# Tuning a minibinder against the RNA-binding protein KhpA

The target is the RNA-binding protein KhpA from the Terrabacteria group.

Target sequence: MAIVDPGFDDVDAGEPDEREPEPQPSEAGEGTASGAPVEELRGLVLYLAGNLVDDPEGVDVEAQQRGAAVHLTLRVPADELGKVIGRQGRIARAIRTAVTIAGARSNLRASLDIEG

Starting binder sequence: PSPPEFNDAEDIETKIEALKEAIEILEEVAEEYKKKGTNPEKYEGLAKIVPELKEMLEEYKAKQ

Folding the sequences together gives this model.
């Protein structure tokens, strides 16, 4: 009866059957996008920012990766933001360049936002 | 960017120029800390990363 309906409630195995539509089909990065290179990029940003601010414990870096693209967000206390940005943005530019080039060594396109 | 067509040599030259600029900026910042004498650990921390960036620069030059 109801059980025959197939009913056996198809126990959602909980596996992703949610119809999320579809990732983009051309995502090829999952094998190359594993975490060790991304963690090295986060560590680089933490190291640079920590040496620029007075209180390194107030610094945080998050990383989000989609395929080969890695977006890093550096957060520092607002009263230390100028120490990371520098006059005319020159320090921020140096940090972004170091991140971009370090990412390219692992075939990642890294970008950095700096927030305070 | 257009991944397929960008030439590797051009990308390498762009990275070389950007890395040279980054090294110069970080050396200037480290020198400012050294001259002020107020944060010797910041000078030392920044001075440690500069040689690593210079090694990356030489690696990229060798790929030209």
């Amino acid at each position: 009866m109801a059980i025959v309906d197939p009913g056996f409630d198809d126990v959602d195995a909980g596996e992703p059957d949610e119809r999320e539509p579809e990732p983009q089909p051309s995502e090829a990065g999952e094998g190359t996008a594993s975490g060790a290179p991304v963690e090295e990029l986060r560590g680089l940003v933490l190291y640079l920012a920590g040496n620029l601010v007075d209180d390194p414990e107030g610094v945080d870096v998050e990383a989000q990766q989609r395929g080969a693209a890695v977006h890093l967000t550096l957060r520092v206390p607002a009263d230390e933001l100028g120490k990371v940005i520098g006059r005319q943005g020159r320090i921020a530019r140096a940090i972004r360049t170091a991140v971009t080039i370090a990412g390219a060594r692992s075939n990642l396109r890294a970008s950095l936002d700096i927030e305070g | 960017p257009s991944p397929p067509e960008f030439n590797d040599a051009e990308d390498i030259e762009t990275k070389i120029e950007a890395l040279k600029e980054a090294i110069e900026i970080l050396e200037e910042v480290a020198e400012e800390y050294k001259k002020k004498g107020t944060n010797p650990e910041k000078y030392e921390g920044l001075a440690k990363i500069v040689p690593e960036l210079k090694e990356m620069l030489e690696e990229y030059k060798a790929k030209q």

All structures and outcomes here come from computational prediction, and none has been tested experimentally.

## 1. Gly45 to Ile

The first mutant changed Gly45, in the binder's second helix, to Ile. The starting design had no reliable placement on the target, so the glycine had no known partners. Predicted affinity was lower. The placement stayed uncertain, leaving no contacts to explain the drop.

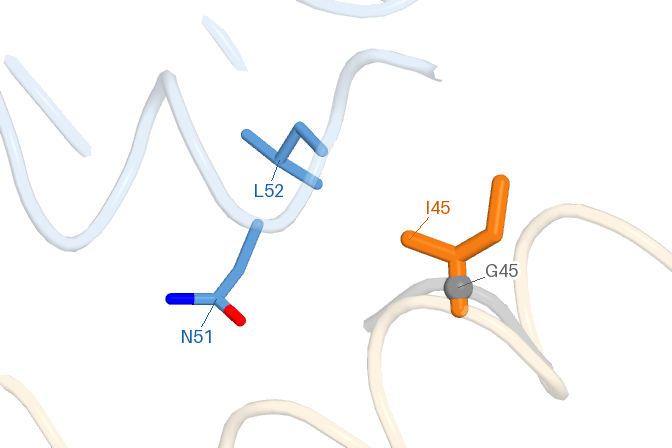
Gly45 to Ile near target Asn51 and Leu52, with the old binder overlaid on the new pose, the old residue gray, the new one orange and target residues blue. Throughout, dashed lines are the polar contacts of just the one model drawn; the discussion ignores those that don't recur across predictions.

## 2. Lys42 to Phe

Lys42, also in the second helix and without established contacts, became Phe. Predicted affinity hardly moved. Trading a charge for an aromatic ring did not settle the pose, and the starting design was retained.

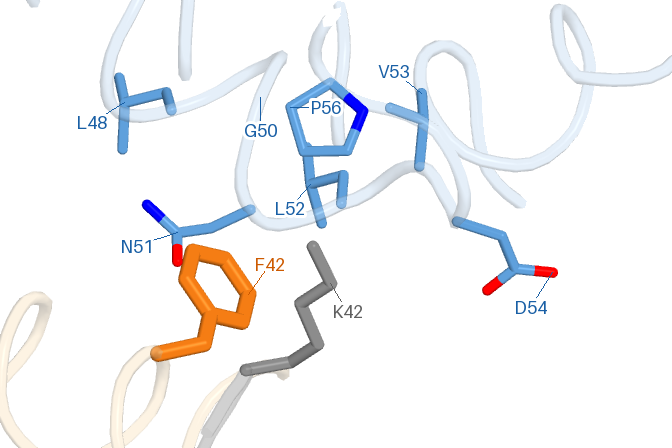
Lys42 to Phe near target Gly50, Asn51, Leu52 and Val53.

## 3. Ala18 to Thr and Gly45 to Tyr

This mutant paired Ala18 to Thr, in the first helix, with Gly45 to Tyr. Neither original residue had a dependable partner. The pair lowered predicted affinity, and docking remained unresolved. Both bulky replacements for Gly45 had now fared poorly, which may indicate limited room, although Thr18 could share the blame here.

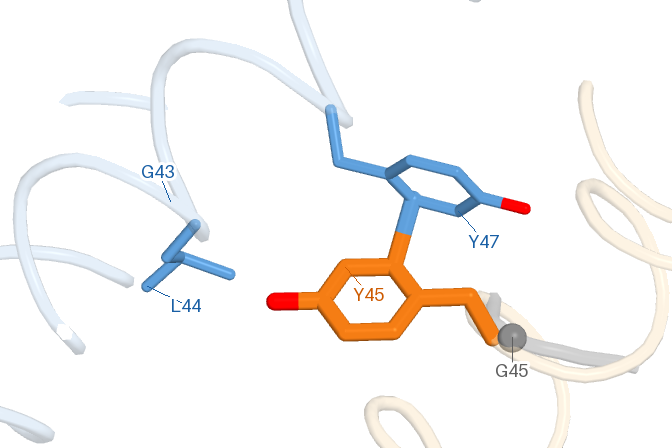
Gly45 to Tyr, overlaid on the new pose, near target Gly43, Leu44 and Tyr47.

## 4. Ile25 to Leu, Leu46 to Met and Leu53 to Val

Three hydrophobic residues with undetermined contacts were exchanged: Ile25 to Leu in the first helix, and Leu46 to Met and Leu53 to Val in the second. Predicted affinity came out lower. With the pose still uncertain, the loss could not be traced to any one mutation.

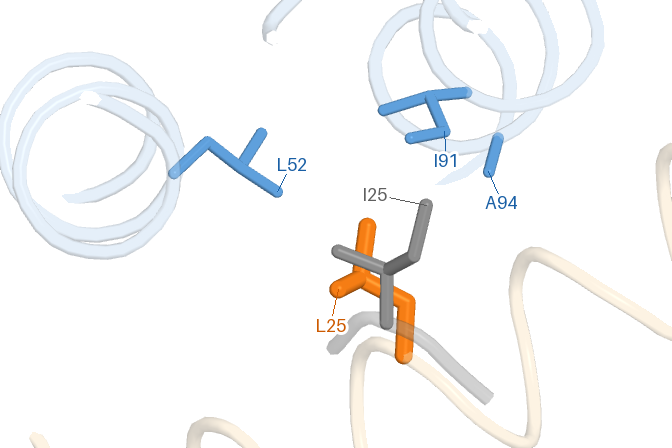
Ile25 to Leu, overlaid on the new pose, near target Leu52, Ile91 and Ala94.

## 5. Glu21 to Lys

Changing Glu21 to Lys reversed a charge on the first helix, at a site with no assigned partner. Predicted affinity was essentially unchanged. No trustworthy pose emerged, and the mutation was not kept.

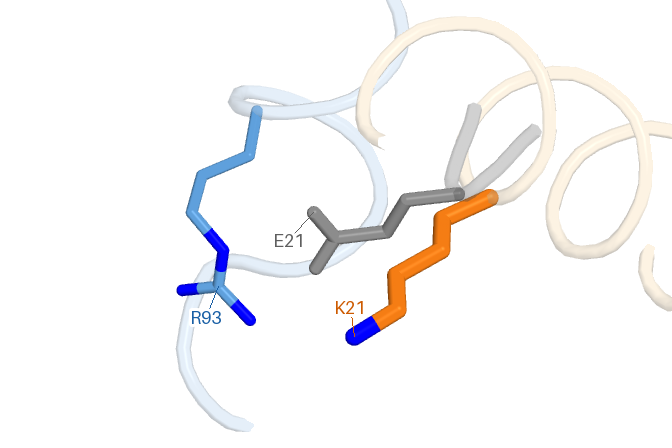
Glu21 to Lys near target Arg93.

## 6. Leu26 to Asn

Leu26, a first-helix residue whose contacts were unknown, became Asn. The mutant had lower predicted affinity and again no clear placement. Asparagine is polar and less suited to helices than leucine, and either property might have mattered.

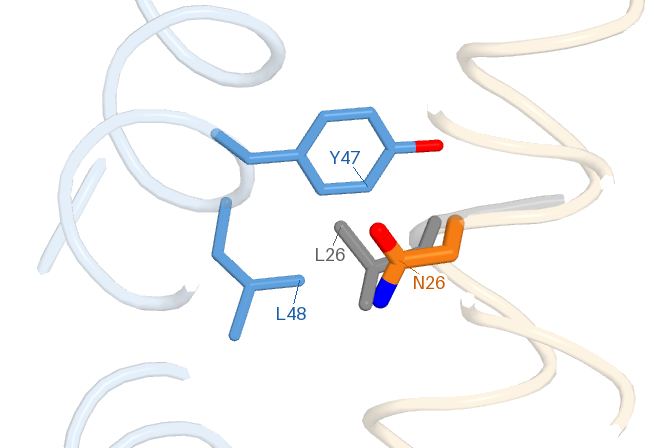
Leu26 to Asn, overlaid on the new pose, near target Tyr47 and Leu48.

## 7. Glu21 to Tyr

Glu21, still without a defined partner, was next changed to Tyr. Predicted affinity stayed about level, and the pose remained doubtful. The starting sequence was still the best design so far.

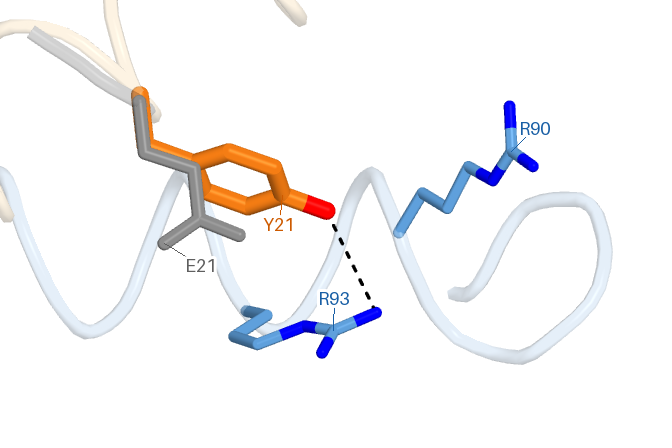
Glu21 to Tyr near target Arg90 and Arg93.

## 8. Ile25 to Thr

Ile25, which had no established contacts in the first helix, became Thr. Predicted affinity was higher, and this became the best design so far. The binder now had a credible pose, with Thr25 nestled against target Arg90, Ile91 and Ala94. Threonine is smaller and more polar than isoleucine or the leucine tried earlier, so it may fit better at this partly charged spot.

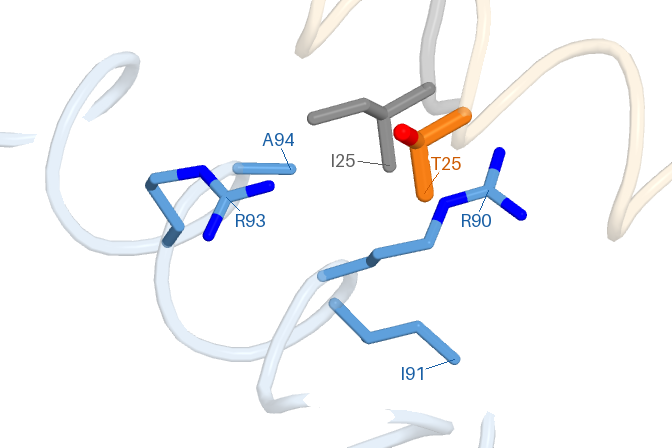
Ile25 to Thr beside target Arg90, Ile91, Arg93 and Ala94.

## 9. Glu52 to Lys

The binder's Glu52, in the second helix, made no lasting contact with the target and was changed to Lys. Predicted affinity rose, and the mutation was carried forward. Lys52 made no lasting contact either, but binder Leu26 gained target Ala94 while binder Leu19 lost target Thr97. The effect was probably indirect, perhaps through the charge balance of this glutamate-rich binder.

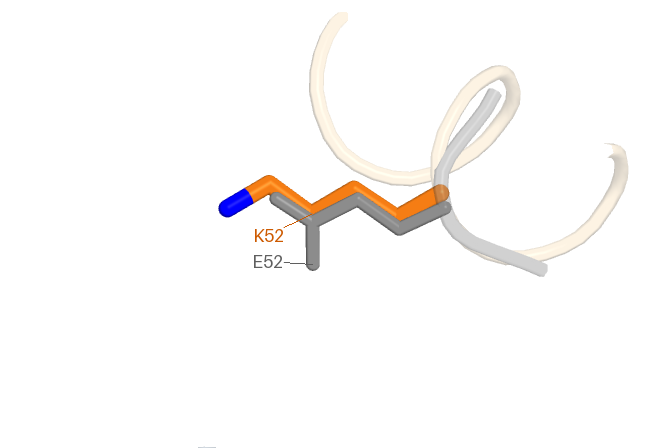
Glu52 to Lys, with no target residue near enough to show.

## 10. Leu26 to Phe and Tyr33 to Phe

Two first-helix mutations came together, Leu26 to Phe and Tyr33 to Phe. Leu26 had rested on target Ala94, and Tyr33 had hydrogen-bonded to the backbone of target Leu52. With both changes predicted affinity was higher, so both were kept.

Phe26 reached target Leu48 and Ile95 as well as Ala94. Phe33, lacking the hydroxyl, only grazed target Asn51 and Leu52, and binder Ile49 lost target Tyr47. Fuller coverage of a hydrophobic patch plausibly outweighed these losses, consistent with the poor showing of Asn26, but neither mutation was tested alone.

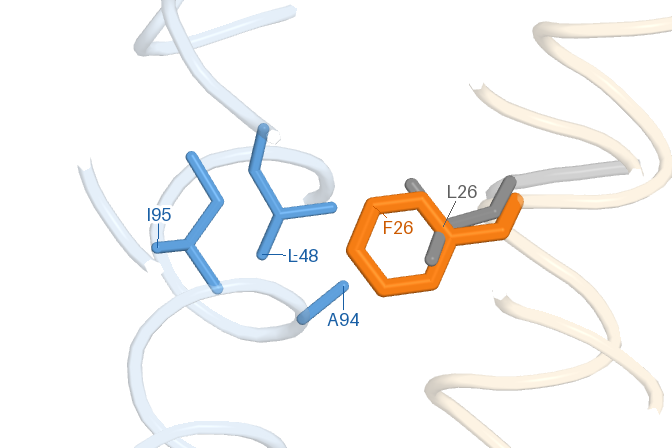
Leu26 to Phe beside target Leu48, Ala94 and Ile95.

## 11. Lys48 to Tyr

Binder Lys48, in the second helix, only brushed target Tyr47 before being changed to Tyr. This mutant's predicted affinity was lower. The new ring made similarly faint contact with Tyr47, so the contacts did not explain the decline.

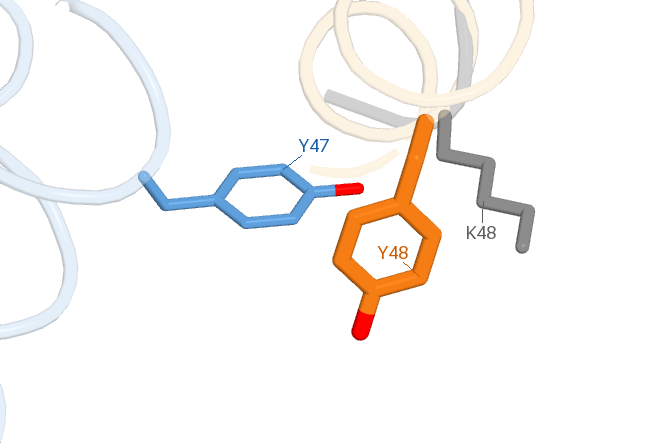
Lys48 to Tyr near target Tyr47.

## 12. Leu19 to Ala, Glu21 to Ala and Lys42 to Leu

This mutant combined Leu19 to Ala, Glu21 to Ala and Lys42 to Leu. Leu19 had lain against target Ile101, and Glu21 had formed a salt bridge with target Arg93. Lys42 had hydrogen-bonded to the backbone of target Gly50 and Val53 and leaned on Asn51. Predicted affinity fell.

Ala19 still met Ile101, but Ala21 lost the salt bridge, and Leu42 rested on target Leu52 without the hydrogen bonds. New contacts appeared elsewhere, while binder Thr25 lost Ile91 and Phe26 lost Leu48 and Ile95. The missing polar links and looser packing probably both contributed.

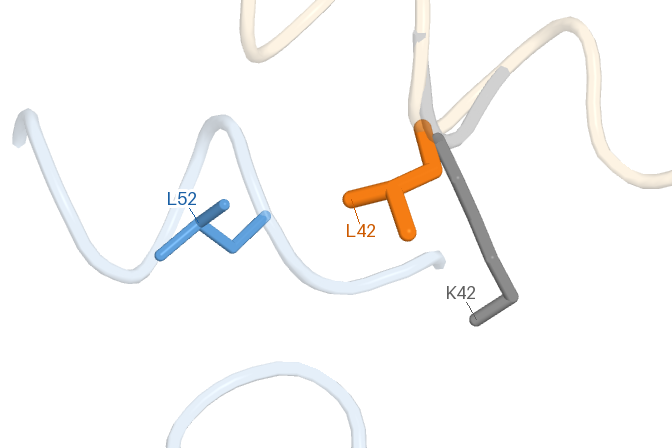
Lys42 to Leu, overlaid on the new pose, beside target Leu52.

## 13. Lys15 to Ile, Leu46 to Tyr and Met56 to Tyr

The mutations were Lys15 to Ile in the first helix, with Leu46 to Tyr and Met56 to Tyr in the second. On the target, Lys15 had touched Ile101, Leu46 had touched Asn51 and Leu52, and Met56 had touched Ile101 and Arg105. Predicted affinity was much lower.

Ile15 and Tyr56 retained those partners, whereas Tyr46 kept only Leu52. Binder Lys42 lost Gly50 and Asn51 and formed a salt bridge with target Asp54. The large rings may have crowded the interface, though no single mutation could be held responsible.

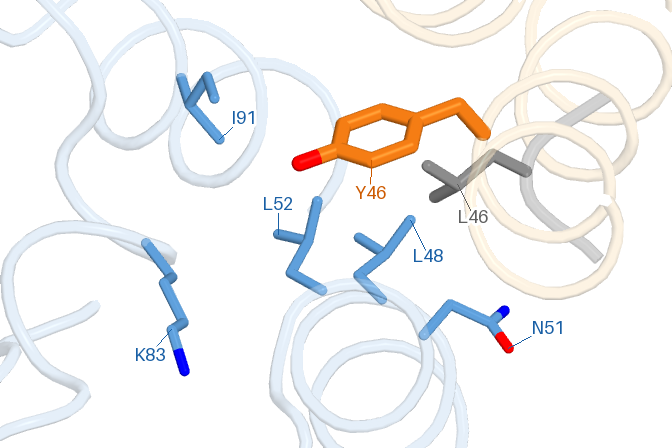
Leu46 to Tyr near target Leu48, Asn51, Leu52 and Ile91.

## 14. Ala22 to Gly

Ala22, on the first helix, sat against target Ala94 and Thr97 and was changed to Gly. The result was lower predicted affinity. Gly22 hardly reached Ala94 and lost Thr97, while several other contacts shifted. Removing the methyl group likely left a gap, and glycine also tends to destabilize helices.

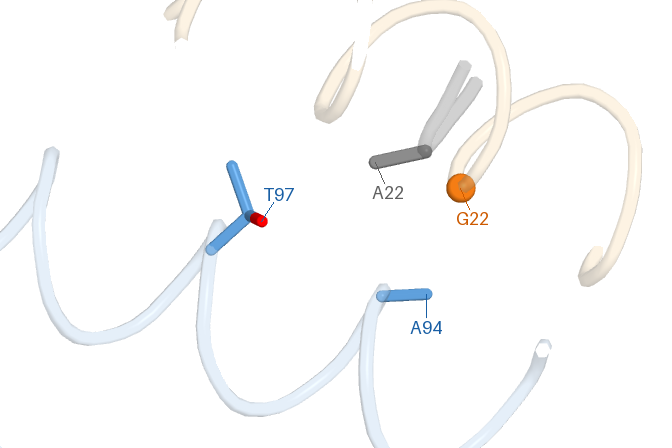
Ala22 to Gly beside target Ala94 and Thr97.

## 15. Glu13 to Leu, Glu44 to Tyr and Met56 to Ile

Glu13 to Leu and Glu44 to Tyr replaced one residue in each helix, neither in sustained contact with the target. They came with Met56 to Ile, at the site touching target Ile101 and Arg105. Predicted affinity was higher, and all three entered the best design so far.

Leu13 and Tyr44 formed no stable contacts, and Ile56 kept methionine's partners. Binder Ile49 regained target Tyr47, while Leu53 lost target Ala98. A more compact residue at position 56 or reduced negative charge might have helped, but their effects could not be separated.

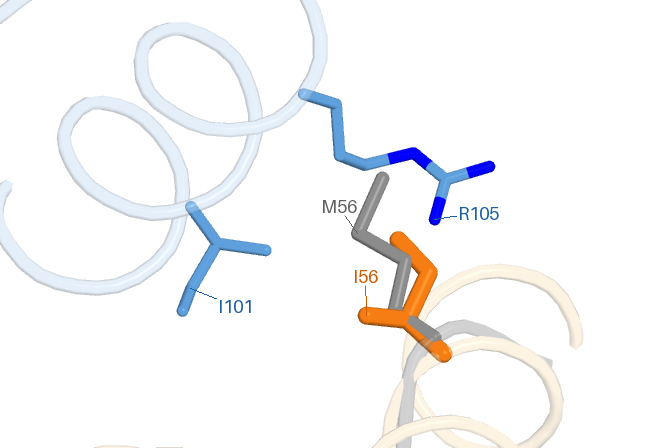
Met56 to Ile beside target Ile101 and Arg105.

## 16. Lys42 to Ser

Lys42, with its hydrogen bonds to the backbone of target Gly50 and Val53 and its contact with Asn51, became Ser. Predicted affinity dropped. Ser42 only skimmed Asn51 and Val53. Binder Glu21 also lost its salt bridge to Arg93, although Leu19 gained Thr97.

Serine was probably too short to reach the backbone carbonyls. Phe at this position had made little difference, but that was before the binder had a defined pose.

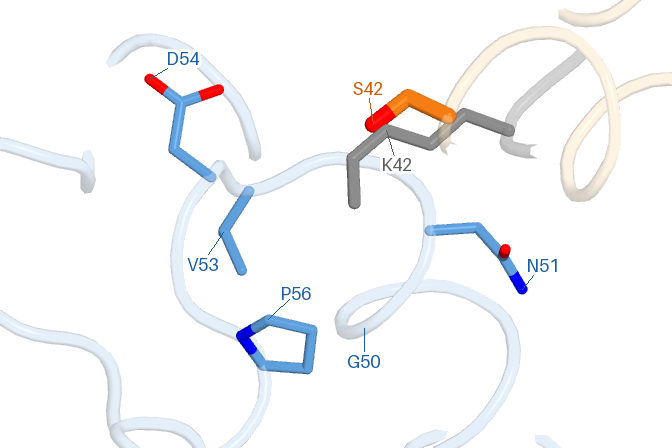
Lys42 to Ser near target Gly50, Asn51, Val53 and Asp54.

## 17. Glu28 to Gln

Glu28, a first-helix residue salt-bridged to target Arg90, was changed to Gln. There was no appreciable change in predicted affinity, and Glu28 was retained. Gln28 hydrogen-bonded to the same arginine, suggesting that a neutral polar partner could serve about as well.

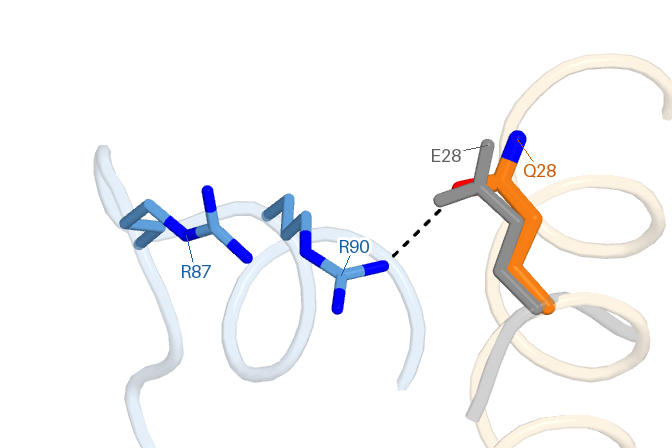
Glu28 to Gln near target Arg87 and Arg90.

## 18. Val50 to Ala

Val50, in the second helix, had no persistent target contact and became Ala. Predicted affinity was higher, and the mutation was kept. Ala50 also stayed clear of the target, so contacts offered no explanation. Alanine's stronger helix preference may have steadied the binder.

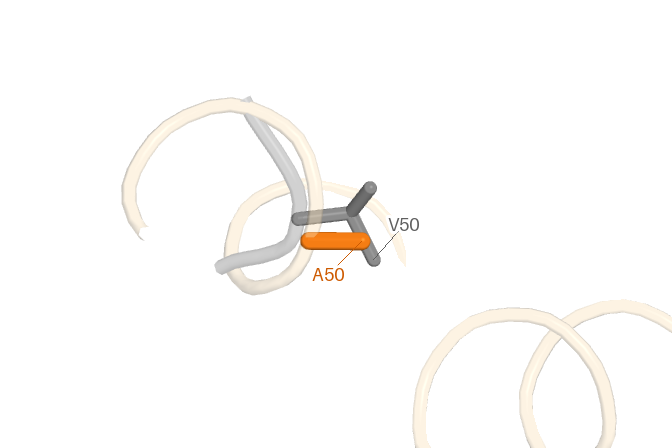
Val50 to Ala, overlaid on the new pose, with no target residue close enough to show.

## The resulting design and what KhpA favors

Mutant 18 was the best overall, with far higher predicted affinity than the start and a confidently modelled interface. It carried Glu13 to Leu, Ile25 to Thr, Leu26 to Phe, Tyr33 to Phe, Glu44 to Tyr, Val50 to Ala, Glu52 to Lys and Met56 to Ile.

Final binder sequence: PSPPEFNDAEDILTKIEALKEAIETFEEVAEEFKKKGTNPEKYYGLAKIAPKLKEILEEYKAKQ

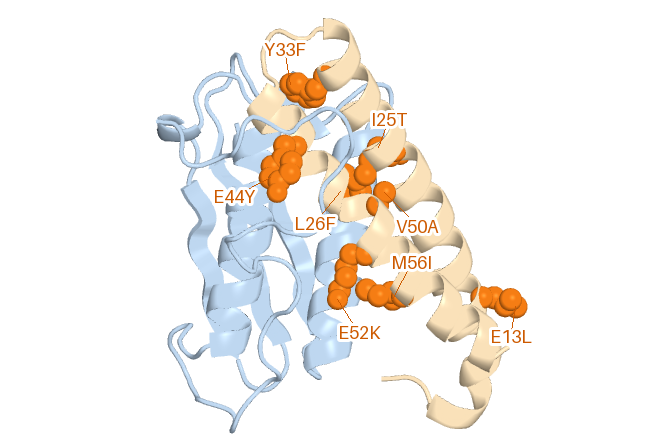
The final complex, with the target pale blue, the binder pale orange and side chains that differ from the start as orange spheres.

The predictions favored a first helix with small residues against target Ala94: Ala22, and Thr25, which also met Arg90 and Ile91. Beside them they favored a large hydrophobic residue, Phe26, covering target Leu48 and Ile95. Binder Val29, Leu46 and Ile49 extended this packing to target Ile91, Leu52 and Leu48, respectively, while Lys15, Leu19, Ile56 and Tyr60 surrounded target Ile101.

The target's arginines took acidic partners in the model: Glu21 for Arg93, Glu28 and Glu32 for Arg90, and Glu59 for Arg105. Gln was tolerated at position 28. Position 42 favored a long hydrogen-bond donor, lysine, to reach the backbone of target Gly50 and Val53, and the backbone of binder Gly45 bonded to target Tyr47.

The predictions argued against glycine at binder position 22, asparagine at 26, serine at 42, bulk at 45 and tyrosine at 48. Tyrosines at 46 and 56 were also suspect, though tested only in combination.